The binder covers a mostly helical surface of a fungal 3-isopropylmalate dehydrogenase, where nonpolar side chains are bordered by a short strand and several charged residues. The binder itself is a helical miniprotein of 83 residues. All structures and outcomes here are model predictions, not experimental results.

Target sequence: MGTYGNLRPCSFASEALVDFSPLKADVCRGTDMVIVRELTGGIYFGERKEDTGDGKAWDSEPYSREEVERIGRLAGFLAIARGELDKANVLATSRLWRKVITELFEKEFPQLKIEHQLIDSAAMILVKNPRALNGVVVTSNLFGDIISDEASVIPGSIGLLPSASLSGIPDGKGKCNGIYEPIHGSAPDISGQGVVNPIGTILSVAMMLRYSLNLPKEAQAVEDAVKAVIDNGLRTKDLGGSAGTKEVGDAIVAELAKILKA

Starting binder sequence: RDYRALFSDDPDEIKAFLKELARNPGLAKLDAEERAKIIARILNVVRFYSEARGGKKDPKLAERFEAEVRALREALRENRKRR

Folding the sequences together gives this model.
Amino acid sequence: MGTYGNLRPCSFASEALVDFSPLKADVCRGTDMVIVRELTGGIYFGERKEDTGDGKAWDSEPYSREEVERIGRLAGFLAIARGELDKANVLATSRLWRKVITELFEKEFPQLKIEHQLIDSAAMILVKNPRALNGVVVTSNLFGDIISDEASVIPGSIGLLPSASLSGIPDGKGKCNGIYEPIHGSAPDISGQGVVNPIGTILSVAMMLRYSLNLPKEAQAVEDAVKAVIDNGLRTKDLGGSAGTKEVGDAIVAELAKILKA
Amino acid sequence: RDYRALFSDDPDEIKAFLKELARNPGLAKLDAEERAKIIARILNVVRFYSEARGGKKDPKLAERFEAEVRALREALRENRKRR
């Protein structure tokens, strides 16, 4: 209850996957960002008027200081937790957003640099040089809805990508409930019938371990097992391989057992 | 919860499963060996569900899924008692 921040990582689970990106390898190699999207406010929850026959309609995009601070604290925490030398990128939708995030980071996260990005510039950067957005990208509901989908095609298959929606700061000290799912949901759509890539779902478990259960070592072990299986060439059809869902899943579980035995 | 629903075409069933697990603090309280076994069971539950969604309804897969859910629940309850 109360999930207010959505996390979508955009990175390559293995160097071996860079060539499956629609972007050229030298453009996309090293992409490593997490898009942190505000979920409870903005245009989807603001006042609106439907067309009642007068040919006019409108939507509003309200945000309060409290909502902006809340998503900003989550983003600042995640940027610190990632051990980033980089910056937090901010996709401000209003002067209030820009002001509140700037004040918050100066007060609570002074070690982090902030870079404000216009949404149209961020969209171009994702195609031209996505590494320039590496680190954390904090964004409004609407901008995050758009930019996270654009980013999701970079790693080469939506079957690879997990997501989390969080209700708190995942610092291991308080309650942080979450909803964890692959970005496409649990159903393969029309293309790829009969061969489902289990990796997105498995990596959603890794996010659950890391954020809601405060088990970062075990989360990393799951991610390492996924990487090892990909590196050994066991890949589903969406990644140019011939392995079935069962074979990939079996291999990941076996590799995880090896990693955690040690 | 009715485990047969997890073989339906409902795309939200994995989400519901992980949401419930995320609220369970018992996993963090296990020793490392037992924790590793339970994480493997969680991965089995989610990947058997993915496998069912990718293909045919298979009674052997349903049996394995049921066994993993039961084993997971039992392991979590036993470790609560040891504390």

At the outset, binder helix 1 lies against the target's strand and Met208, while helix 3 reaches from target Leu215 and Glu218 across to Pro198 and Lys246. Every mutation is in the binder, and each variant is compared with its parent sequence, the best design so far.

## Variant 1: positions 18 and 27

With serine in place of Leu18 and tyrosine in place of Leu27, the binder is predicted to bind far less strongly. In the parent, Leu18 on helix 1 rests against target Tyr180, Ser204, Val205 and Met208, and Leu27 on helix 2 meets target Leu213 and Leu215. The variant cannot be placed reliably on the target. Small, polar serine probably leaves a nonpolar patch uncovered, although the bulky tyrosine may share the blame.

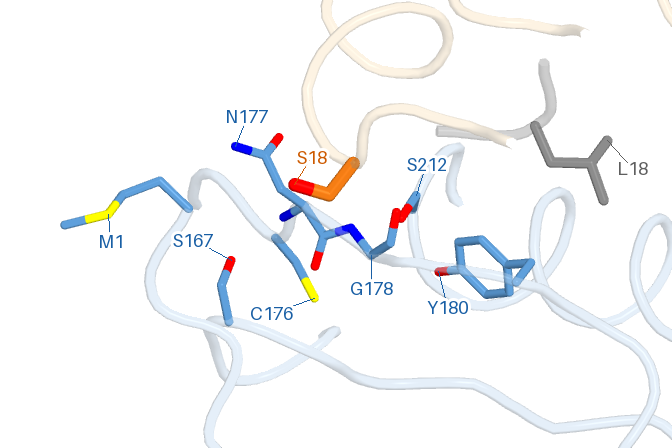
Serine in place of Leu18, overlaid on the parent's pose near target Tyr180 and Ser212, with the old side chain gray, the new one orange and target residues blue. Here and below, any dashes link polar atoms that lie close in one sampled model; the discussion ignores those that don't recur across predictions.

## Variant 2: positions 21 and 35

Modelling phenylalanine in place of Leu21 and lysine in place of Arg35 suggests essentially unchanged binding. Phenylalanine covers target Met208 as leucine does, and lysine, on helix 3, retains both the contact with target Leu215 and the salt bridge to Glu218. Each mutation preserves the local chemistry, and the parent sequence stays.

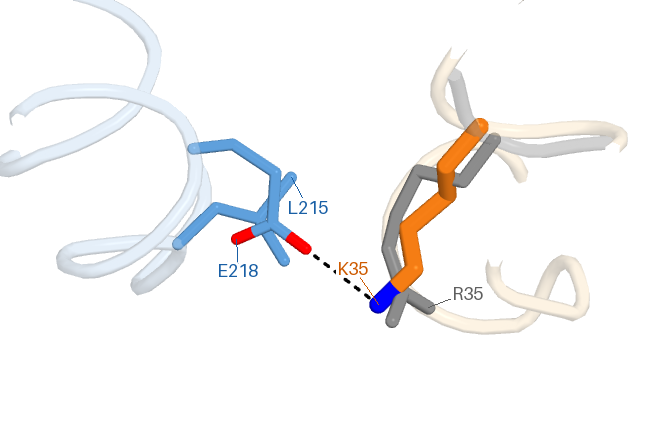
Lysine in place of Arg35, beside target Leu215 and Glu218.

## Variant 3: positions 13, 18 and 53

Given leucine in place of Glu13, histidine in place of Leu18 and lysine in place of Arg53, predicted binding drops. Position 13 has no lasting target contact in either design, and position 53 only grazes the surface. Histidine, however, keeps none of leucine's packing. The binder shifts, and its Ala22 leaves target Tyr180 and Met208, making the more polar residue at 18 the likeliest cause.

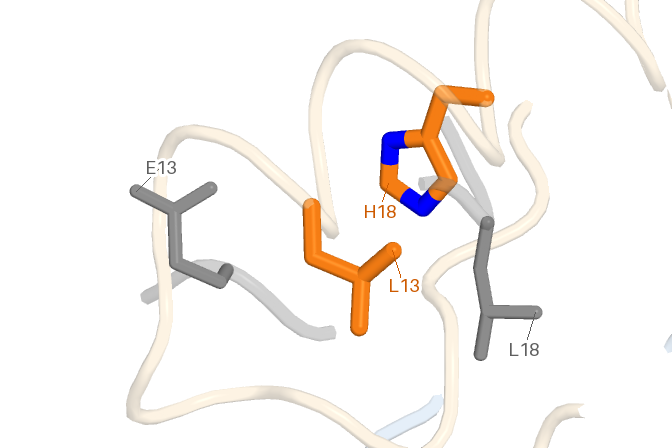
Histidine in place of Leu18 and leucine in place of Glu13, with the parent overlaid on the new pose and no target residue near enough to draw.

## Variant 4: positions 40 and 47

If the binder carries leucine in place of Ala40 and lysine in place of Arg47, it is expected to bind more strongly. Both sit on helix 3. Alanine merely brushes target Val253, whereas leucine reaches target Leu256 and Ala257. Lysine keeps arginine's contact with target Gly249 and its salt bridge to Asp250. Added nonpolar packing plausibly explains the gain, though neither mutation is tested alone. Both enter the parent sequence.

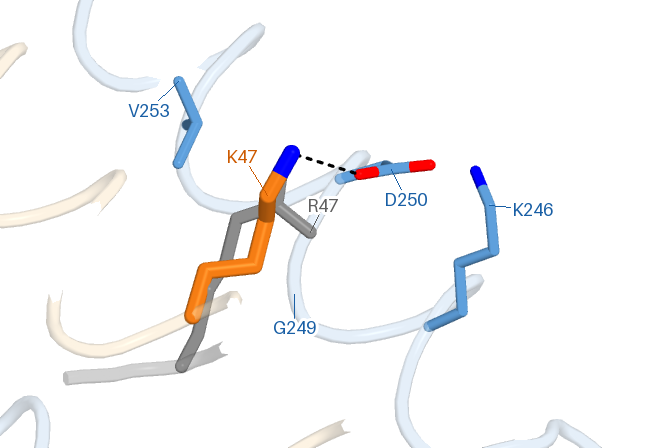
Lysine in place of Arg47, with target Lys246, Gly249, Asp250 and Val253.

## Variant 5: positions 11 and 53

The prediction for arginine in place of Pro11 and leucine in place of Arg53 is about the same binding. Both original residues touch target Ser186. The new arginine finds no stable partner, and the leucine only skims target Ser186, Pro188 and Val196. These peripheral contacts seem to matter little, and neither mutation is kept.

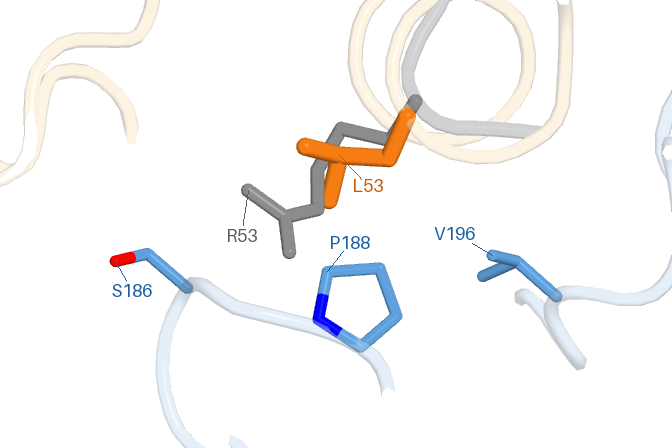
Leucine in place of Arg53, near target Ser186, Pro188 and Val196.

## Variant 6: positions 15 and 46

Computed binding, given arginine in place of Lys15 and isoleucine in place of Val46, stays roughly level. Either positive side chain at 15 lies on target Ile179 and pairs with Glu181 in the strand. Either branched side chain at 46 meets target Thr201, Ile202 and Val205. The extra size brings no new partners, and the parent sequence stands.

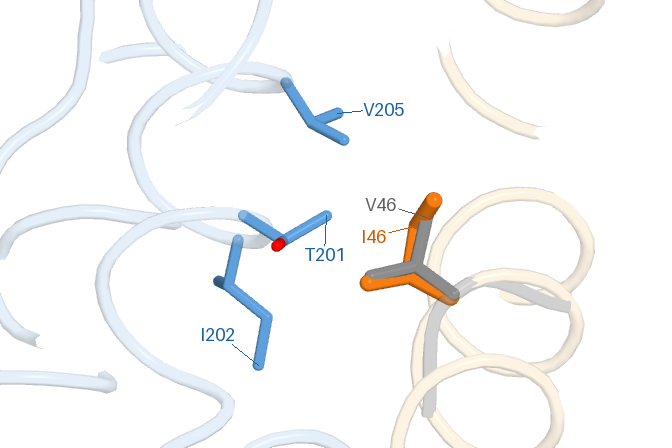
Isoleucine in place of Val46, against target Thr201, Ile202 and Val205.

## Variant 7: positions 18, 47 and 53

With glutamine in place of Leu18, leucine in place of Lys47 and phenylalanine in place of Arg53, the binder is predicted to bind much less strongly. Glutamine trades packing on target Tyr180 and Met208 for glancing contacts. Leucine at 47 touches target Ile202 and Gly249 but cannot form the salt bridge to Asp250, and phenylalanine has no settled contact. The binder also shifts. Losses on both helices probably contribute, in unknown proportions.

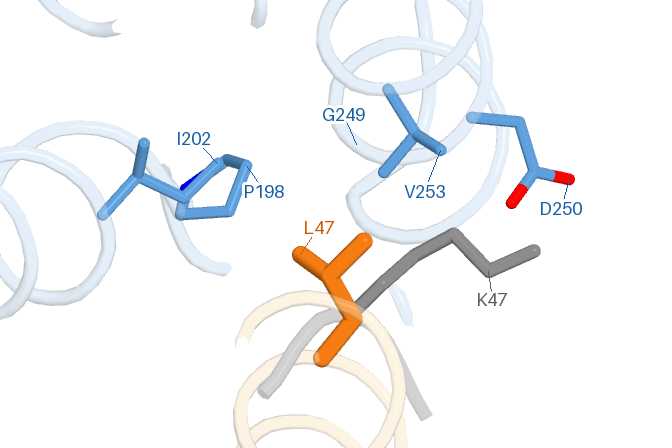
Leucine in place of Lys47, with target Ile202, Gly249 and Asp250 among its neighbors.

## Variant 8: positions 23 and 47

Modelling valine in place of Arg23 and phenylalanine in place of Lys47 suggests far poorer binding. On helix 1, position 23 exchanges a faint contact with target Met1 for packing against Asn177. Phenylalanine lies along target Lys246, Gly249 and Asp250, putting an uncharged ring beside a carboxylate that previously had a partner. Together with variant 7, this points to a preference for positive charge at 47, without isolating it.

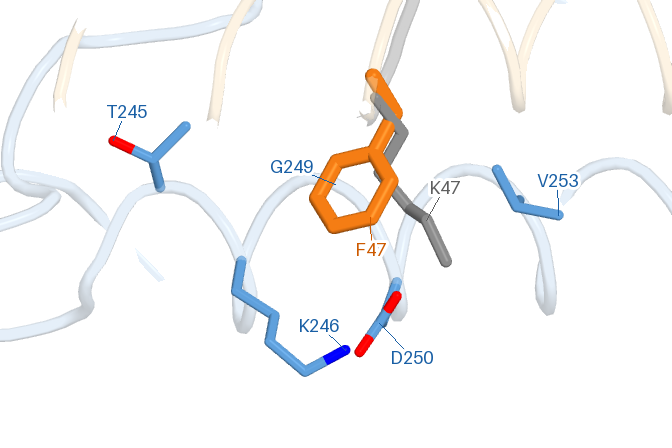
Phenylalanine in place of Lys47, beside target Lys246, Gly249 and Asp250.

## Variant 9: positions 18 and 39

Given tyrosine in place of Leu18 and phenylalanine in place of Ile39, predicted binding falls sharply. Tyrosine retains target Met208 but loses Tyr180, and binder Ala22 loses both. On helix 3, phenylalanine keeps isoleucine's contacts with target Leu209 and Glu218 and adds Leu260. The ring at 18 may prop helix 1 away from the surface, although crowding at 39 is also possible.

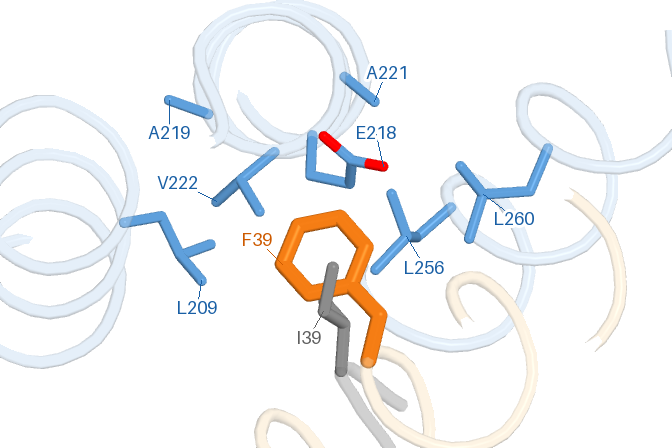
Phenylalanine in place of Ile39, near target Leu209, Glu218 and Leu260.

## Variant 10: positions 18 and 39

If the binder has phenylalanine in place of Leu18 and arginine in place of Ile39, it is expected to bind far more weakly. No dependable arrangement of the complex emerges, so only the parent's contacts offer clues. A rigid ring may fit poorly against target Tyr180 and Met208. Arginine could pair with target Glu218, but would also bring charge next to nonpolar Leu209.

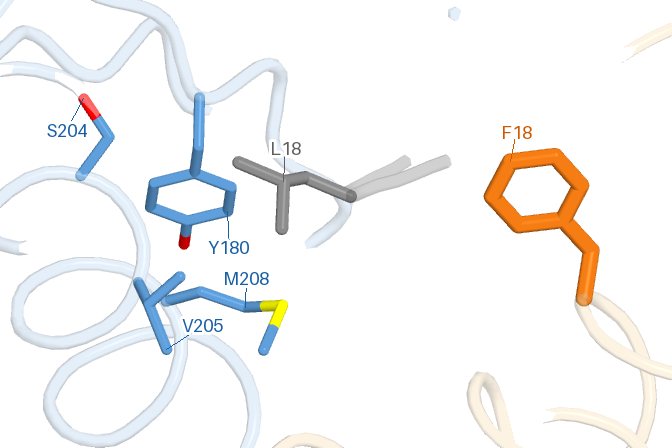
Phenylalanine in place of Leu18, overlaid on the parent's pose with target Tyr180, Ser204, Val205 and Met208.

## Variant 11: positions 18 and 21

The calculation for isoleucine in place of Leu18 and asparagine in place of Leu21 indicates much poorer binding. Both leucines cover target Met208, and neither replacement does: isoleucine holds only target Tyr180, while asparagine grazes Leu213. Binder Lys15 also loses its salt bridge to target Glu181. Isoleucine's branching near the backbone, asparagine's polarity, or both may unseat helix 1.

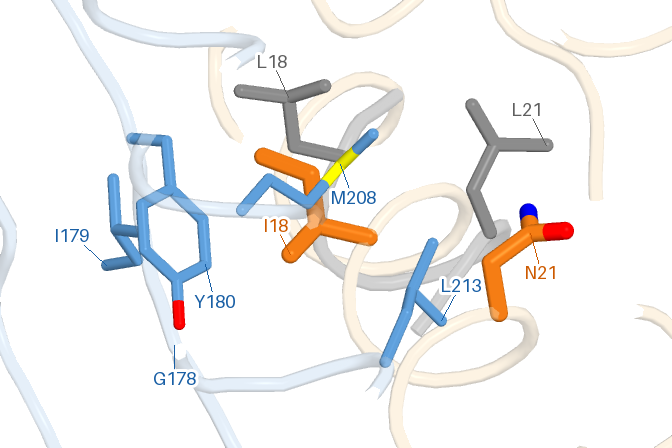
Isoleucine in place of Leu18 and asparagine in place of Leu21, with the parent overlaid on the new pose near target Tyr180, Met208 and Leu213.

## Variant 12: positions 50, 54 and 56

Given tyrosine in place of Ser50, alanine in place of Gly54 and glycine in place of Lys56, predicted binding rises. Serine, on helix 3, touches only target Pro198. Tyrosine spreads over target Val195, Val196, Asn197 and Pro198 and hydrogen-bonds to Thr201. Alanine exchanges glycine's backbone hydrogen bond to target Val195 for packing on Val196 and Thr245. Loop position 56 has no regular partner before or after.

Tyrosine's broad ring and polar tip appear well suited to this mixed surface, though the gain belongs to the mutations as a group. All three join the parent sequence.

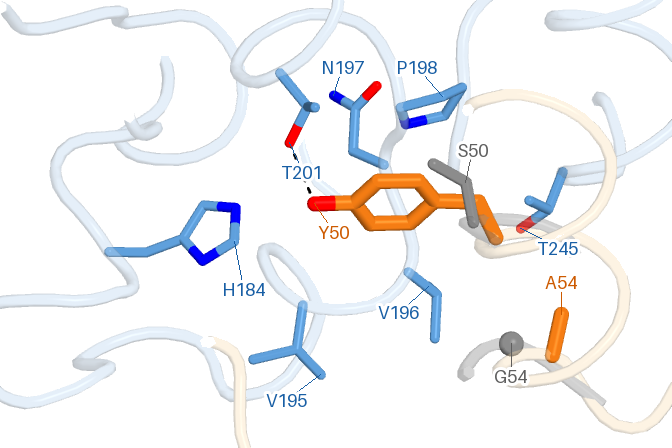
Tyrosine in place of Ser50 and alanine in place of Gly54, with target Val195 through Pro198, Thr201 and Thr245.

## Variant 13: positions 50 and 54

With lysine in place of Tyr50 and proline in place of Ala54, the binder is predicted to bind far less strongly. Lysine forms hydrogen bonds involving target Gly185 and Ser191, but of tyrosine's partners it keeps only Val196. Proline loses alanine's contacts and, lacking a backbone amide hydrogen, may distort helix 3. The binder moves, and its distant Leu18 parts from target Val205 and Met208. The new hydrogen bonds apparently cannot offset the lost packing.

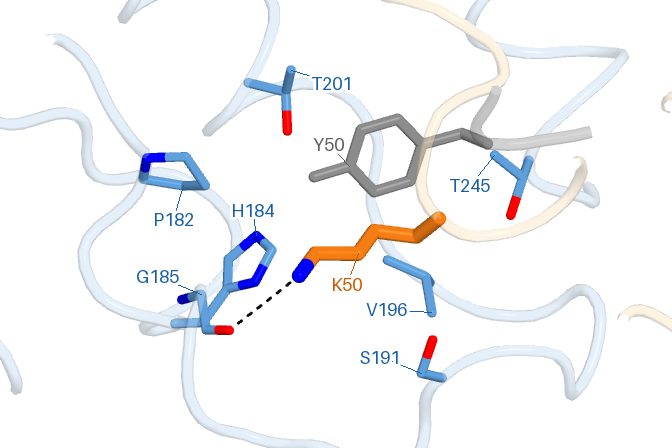
Lysine in place of Tyr50, near target Gly185, Ser191, Val196 and Thr201.

## Variant 14: positions 7, 27 and 71

Modelling leucine in place of Phe7, isoleucine in place of Leu27 and glutamate in place of Ala71 suggests little change in binding. Neither loop position 7 nor position 71 on helix 4 engages the target consistently in either design, and both residues at 27 only brush target Leu213 and Leu215. These mutations are not carried forward.

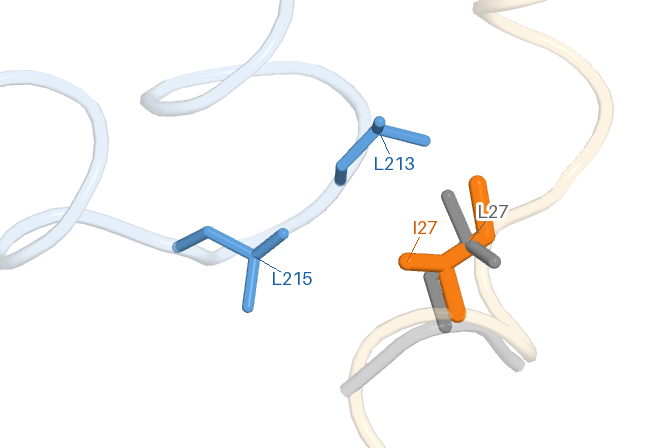
Isoleucine in place of Leu27, near target Leu213 and Leu215.

## What the predictions favor

The best design overall is variant 12, predicted to bind better than the start. It has leucine at 40, lysine at 47, tyrosine at 50, alanine at 54 and glycine at 56.

Its sequence: RDYRALFSDDPDEIKAFLKELARNPGLAKLDAEERAKIILRILNVVKFYYEARAGGKDPKLAERFEAEVRALREALRENRKRR

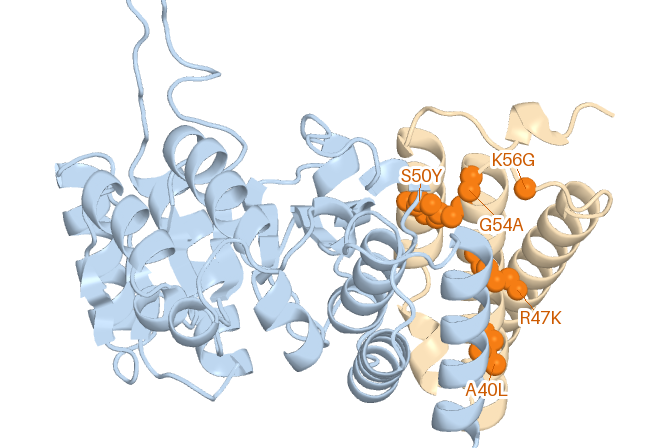
The whole final complex, with the target pale blue, the binder pale orange and side chains that differ from the start as orange spheres.

On binder helix 1, the predictions favor leucine at 18 against target Tyr180 and Met208, leucine or phenylalanine at 21, and lysine or arginine at 15 opposite target Glu181. Every variant replacing Leu18 fares worse, although each also carries other mutations.

On helix 3, they favor aliphatic side chains at 39, 40, 42, 43 and 46 over the target's helices, flanked by positive charges at 35 and 47 for target Glu218 and Asp250. Tyrosine at 50 with alanine at 54 extends the interface around target Val196 and Pro198.

They argue against polar or aromatic residues at 18, uncovering target Met208, removing the charge at 47, and combining lysine at 50 with proline at 54. Larger residues at 39 are suspect but never tested apart from a change at 18, and the mutations tried on the fringe alone bring no predicted gain.